Scientist: How does a small helical binder cover exposed leucines and phenylalanines while also accommodating the lysines around them? That is the problem at this site on a DUF4292 domain-containing protein from Myroides.

The target sequence is: MIRVLVISLCVLFTYSCKTVQLADLPKQGFLPTEQVVENSYFAKIGEEHIFRANITLFKNELSGLIVIKRIDDQQHRVVLTSDFGNTLFDFSIYSDKYAVNYAMSDINKKFILSILARDFQLFTATRLPVMKKRSLGDEIVYLGKYNKLKNVVVWDNPLARVSRLVYGTPKKAKAVYNYTESEDGKAILSIEHYNFPMRIKLIPLVEE

The starting 68-residue minibinder is: ETPRERADRHIRKLRAAARAGDLESFMYYLIMELPELVEDGYVTPEQRRYYERAYRRFERYARRELFE

Folding the sequences together gives this model.
């Protein structure tokens, strides 16, 4: 009994996750660069951005209104409120750390909070150091580092804005972060995680 | 259902997910359902030792596959 359980647990963790490759990014096409890519969506200090949020976590859904605001040069605040008006989570987001100001008991789990914090660190990142680049149609794809040790791939349109971030490398993508511009210049944000059952979609509120 | 009975059922589900290689179910019971039941003492000493070993191995997996 104990021996079988240990063997099964070891097999589970060695039968690990899919390696996901980004389509058709041959390594030979990347050239060295030394620059910083600007990500303007959440860059203006004091500006509040309000979205309708849907978070799928395992088989459950969380929904409500999320507010993202750049507080100063170093931090953003991210607050999700339910349809009933209670706070679901409240983060202070920095490039290299975060603080959980509040989390409801259902999501106050170490790994859930860590993944959410990383997601908002990437969405709110305003400056992305990059080391290699290539052209791909009307976009430039960059290879860079986030927080000096974490690999990031960036799709930037020089005539528009960043459209996609990937946490990981082209051969080993872990999460994809999309900025899909709408008619009024606001963006629908989406996050897909390949090895964790969480998806996030943020739809900007539109005033008439 | 009592908290002890629920903990017992969730430990059984965790073990079954591990045997089946069902990583999503394994993560669900390990992360979402069992932490409070284990903390509050509703598992046996053997179940607690099993859960704690499983959690440490999951932490190594998560470091490798989710964060690094």

Colleague: The structures and binding effects we discuss are all computed, and none has been tested experimentally. Each variant is compared with its parent, the best design up to that point.

Scientist: What does E24N+F58Y do?

Colleague: It ranks far lower. In the parent, binder Glu24 in helix 2 lies against target Phe58 and Pro197, while the binder's own Phe58, in helix 3, meets target Phe111. The variant has no reliable pose, and this pair alone cannot tell us which substitution is responsible.

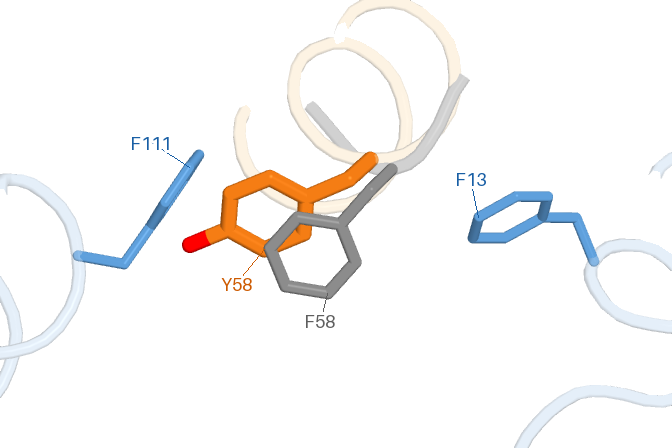
F58Y on the parent's pose near target Phe13 and Phe111, with the old side chain gray, the new one orange and target residues blue. Each close-up shows one of several predicted models, with close polar atoms joined by dashes; only those that persist from model to model count as bonds in the text.

Scientist: And R64A, in helix 3?

Colleague: The ranking is essentially unchanged, so the parent stays. Binder Arg64 only grazes the target, and alanine makes a backbone hydrogen bond to target Lys172, which needs no long side chain.

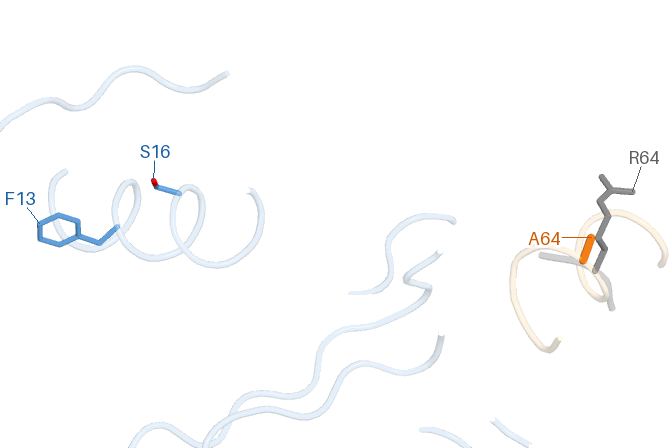
R64A beside target Phe13 and Ser16.

Scientist: What about F58Y alone?

Colleague: It is predicted to weaken binding greatly, again leaving no dependable pose. One added hydroxyl is enough, perhaps because it is costly to bury against target Phe111 without a hydrogen-bond partner.

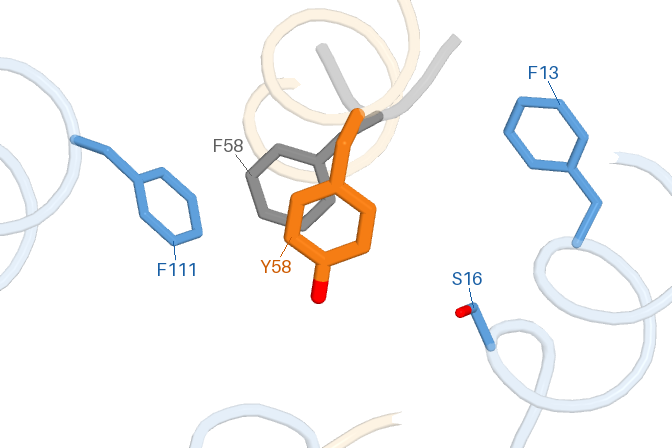
F58Y with target Phe13, Ser16 and Phe111.

Scientist: How does E24W+F58W fare?

Colleague: It ranks about level and is not kept. Binder Trp24 retains the contact with target Phe58 but not Pro197, while binder Trp58 leaves target Phe111 and just brushes Phe196. A large ring lacking a hydroxyl may be tolerable at 58, though Trp24 could be compensating.

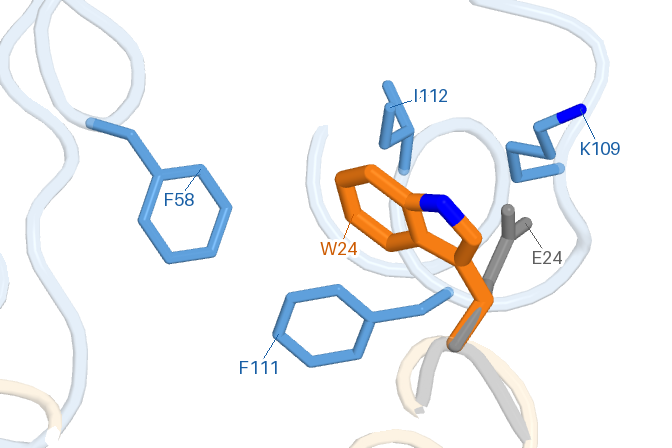
E24W near target Phe58, Lys109, Phe111 and Ile112, with the parent laid onto the variant's pose.

Scientist: What happens with F67W, in the binder's tail?

Colleague: It ranks higher and becomes the parent. Phenylalanine touches target Phe111, Ser114 and Ile115; tryptophan trades Phe111 for Arg118 and keeps the backbone hydrogen bonds to Lys150 and Tyr167. The broader ring plausibly suits the arginine, and binder Glu65 also gains a hydrogen bond to target Asn195.

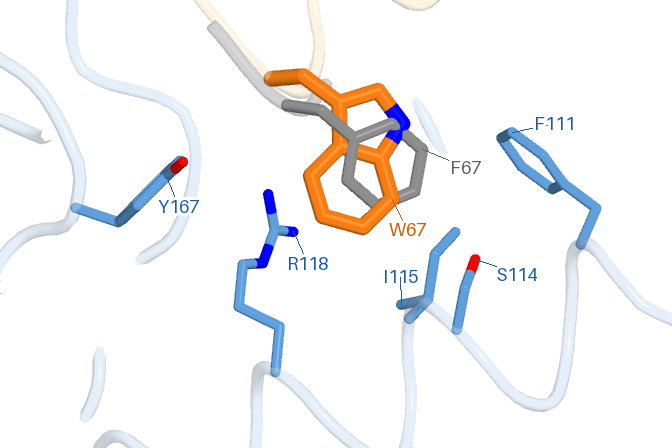
F67W among target Phe111, Ser114, Ile115, Arg118 and Tyr167.

Scientist: And F58T+R64Q?

Colleague: That ranks far lower, with no credible pose. In this parent, binder Phe58 touches target Phe13 and Phe111, and binder Arg64 has a backbone hydrogen bond to target Lys172. Small, polar threonine is the likelier culprit, since 64 tolerated alanine, but neither substitution is isolated.

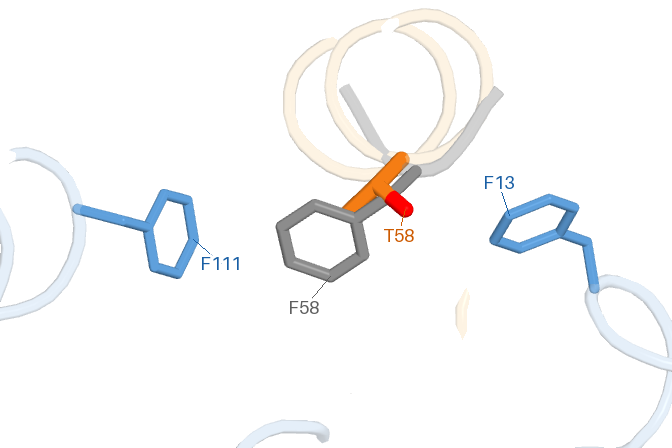
F58T on the parent's pose, with target Phe13 and Phe111.

Scientist: What about F58L+Y61T?

Colleague: Predicted binding is much weaker, and the pose is again uncertain. Binder Tyr61, also in helix 3, normally rests on target Phe13 and hydrogen-bonds to the Asn195 backbone. Removing both rings probably leaves too little to cover Phe13.

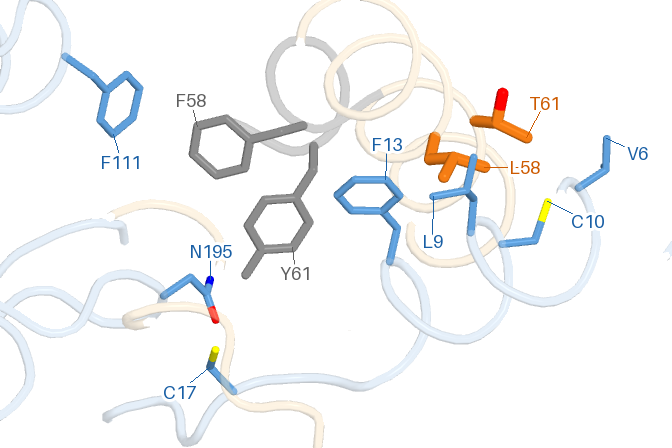
F58L+Y61T on the parent's pose, near target Leu9, Phe13, Phe111 and Asn195.

Scientist: What does R19E do in helix 1?

Colleague: It is predicted to strengthen binding and is carried forward. Neither side chain touches the target consistently, though binder Leu23, Arg57 and Tyr61 gain contacts with target Phe13, Cys10 and Cys17, respectively. The local contacts don't explain why reversing this charge helps.

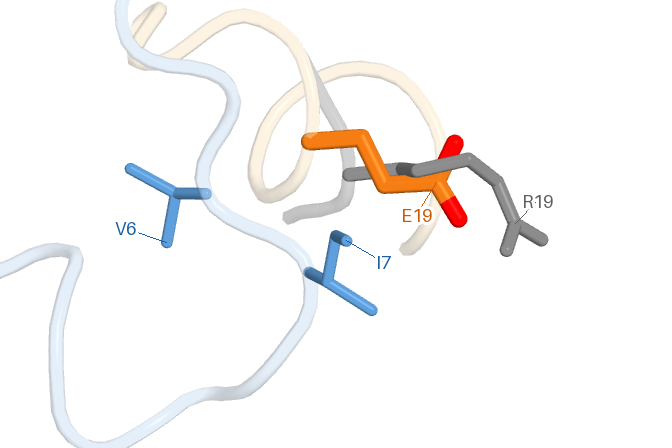
R19E with target Val6 and Ile7.

Scientist: And R57A, in helix 3?

Colleague: The ranking holds steady, and the parent remains. Binder Arg57 lies along target Leu9, Cys10 and Phe13, and alanine loses only Cys10. The useful packing seems to come from close to the backbone.

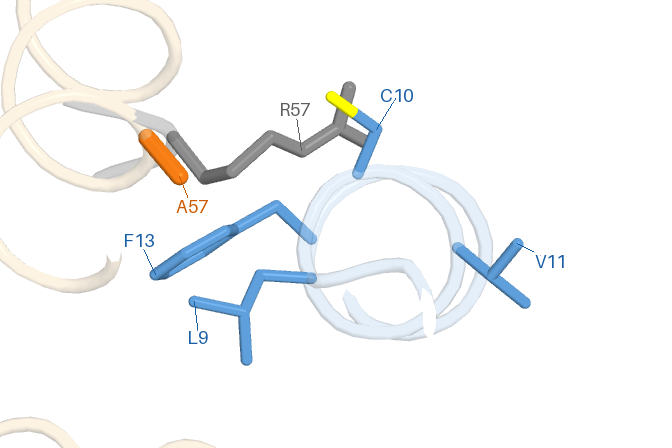
R57A beside target Leu9, Cys10 and Phe13.

Scientist: How about M32H, in helix 2?

Colleague: This one ranks lower. Binder Met32 nestles against target Leu57, Phe58 and Ile112. Histidine keeps Ile112 and a backbone hydrogen bond to Lys109, and adds a bond to the Asp106 backbone, but loses Leu57 and Phe58. A flexible, nonpolar chain apparently serves this patch better than the extra hydrogen bond.

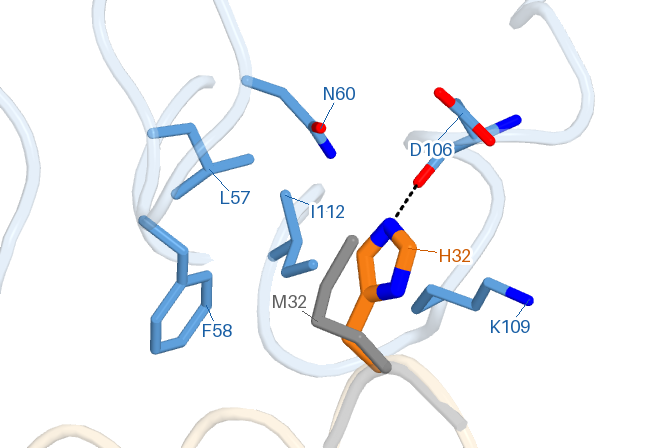
M32H among target Leu57, Phe58, Asp106, Lys109 and Ile112.

Scientist: What comes of F26Y+A62L?

Colleague: It ranks far lower. In helix 2, binder Phe26 covers target Leu9, Leu12 and Phe13, whereas tyrosine makes no lasting contact. In helix 3, Leu62 meets target Phe111 as alanine did. The binder shifts, gaining a salt bridge from its Glu59 to target Lys110 but losing Leu23's contacts with target Phe13 and Ser16. Either the hydroxyl or the added bulk could displace it.

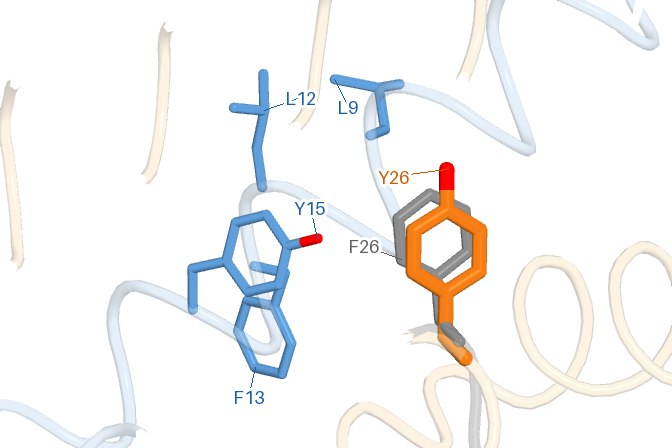
F26Y near target Leu9, Leu12 and Phe13.

Scientist: And Y50L, in helix 3?

Colleague: Predicted binding hardly changes, so it is not adopted. Binder Tyr50 skims target Leu9, while leucine settles against Leu5. Binder Ala54 loses its contact with target Leu9, which may offset that gain.

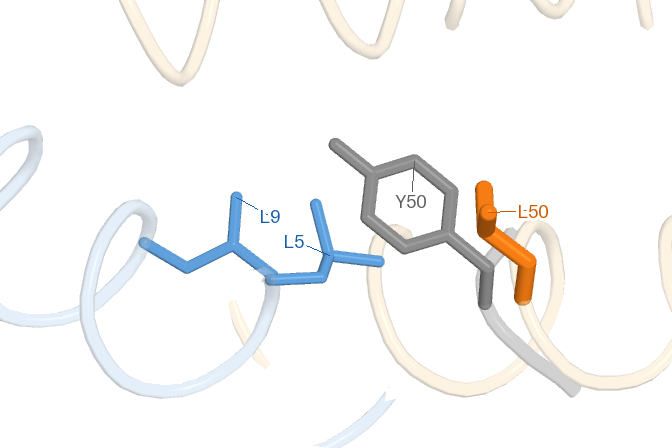
Y50L beside target Leu5 and Leu9.

Scientist: What about Y61S?

Colleague: It is predicted to weaken binding. Binder Tyr61 touches target Phe13 and Cys17 and hydrogen-bonds to the Asn195 backbone; serine does none of this. Binder Ala54 and Arg57 also lose contacts along that target helix. Serine, like threonine, has a hydroxyl but presumably lacks the reach and surface.

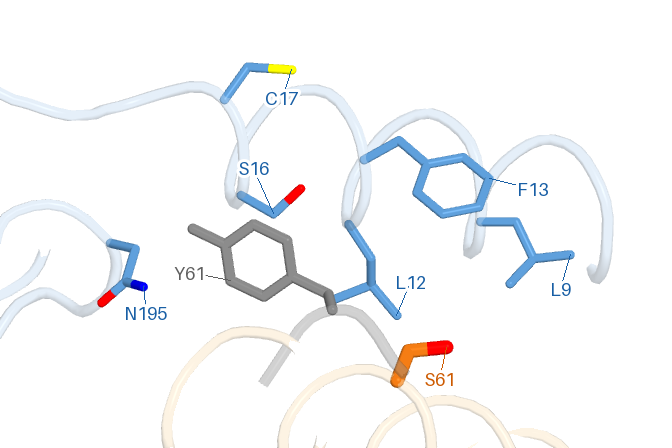
Y61S with target Phe13, Cys17 and Asn195.

Scientist: And Y28L, in helix 2?

Colleague: It ranks alongside the parent, which stays. Both side chains lean on target Phe58, suggesting that nonpolar bulk suffices without a ring.

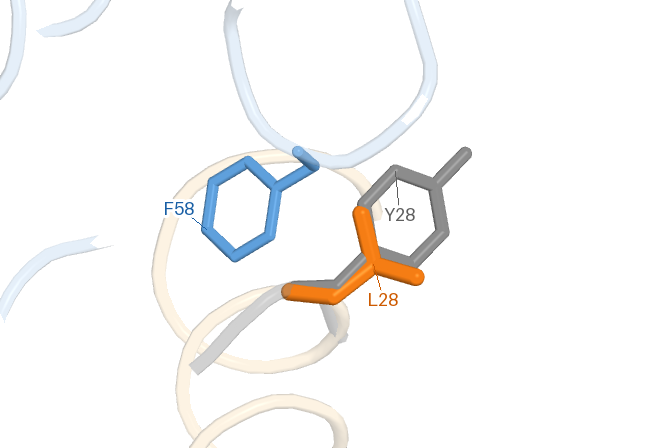
Y28L next to target Phe58.

Scientist: What does E36D+E68Q do?

Colleague: The pair ranks higher and becomes the parent. In helix 2, Asp36 preserves glutamate's salt bridge to target Lys109. At the binder's end, Glu68 has only a backbone hydrogen bond to target Lys174. Gln68 fits against target Lys150, Asn151, Tyr167 and Lys174, hydrogen-bonding to Asn151 and Tyr167. Binder Trp67 switches its backbone bond from Tyr167 to Lys174. The new contacts point to 68, though both positions change together.

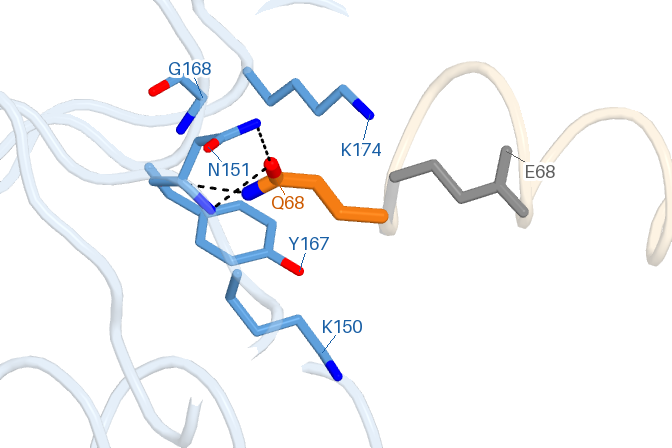
E68Q among target Lys150, Asn151, Tyr167 and Lys174.

Scientist: And Q68E, keeping Asp36?

Colleague: It ranks lower. Binder Glu68 returns to its lone backbone bond with target Lys174, and binder Trp67 switches back to target Tyr167. This isolates a benefit from glutamine. Its amide can donate hydrogen bonds as well as accept them, which probably suits Asn151 better than a carboxylate, despite the nearby lysines.

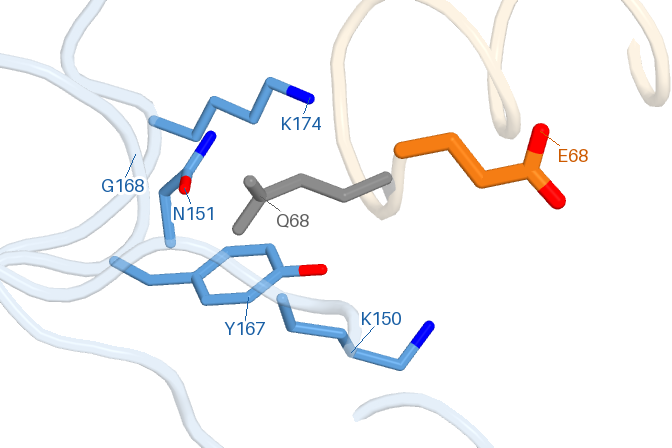
Q68E among target Lys150, Asn151, Tyr167 and Lys174.

Scientist: Which design is best overall?

Colleague: The one carrying R19E+E36D+F67W+E68Q, which ranks far higher than the start and has a confidently modeled interface.

Its sequence is: ETPRERADRHIRKLRAAAEAGDLESFMYYLIMELPDLVEDGYVTPEQRRYYERAYRRFERYARRELWQ

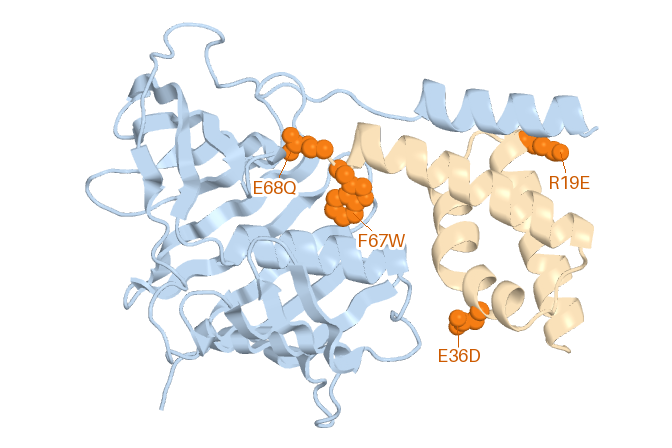
The final complex, target pale blue and binder pale orange, with side chains that differ from the start as orange spheres.

Scientist: So what does this target want from a binder?

Colleague: The predictions favor a nonpolar core, with binder Phe26, Phe58 and Tyr61 around target Phe13, binder Phe58 also meeting target Phe111, and binder Met32 against target Leu57, Phe58 and Ile112. In the tail they favor a broad ring at 67, beside target Arg118, and a neutral amide at 68, beside target Asn151. Either acid at 36 pairs with target Lys109, and glutamate is preferred to arginine at 19 for unclear reasons. Binder positions 28, 50, 57 and 64 tolerate smaller side chains. The predictions argue against tyrosine at 58, histidine at 32, serine at 61 and glutamate at 68, and against the paired changes that shrink 58 or combine Tyr26 with Leu62.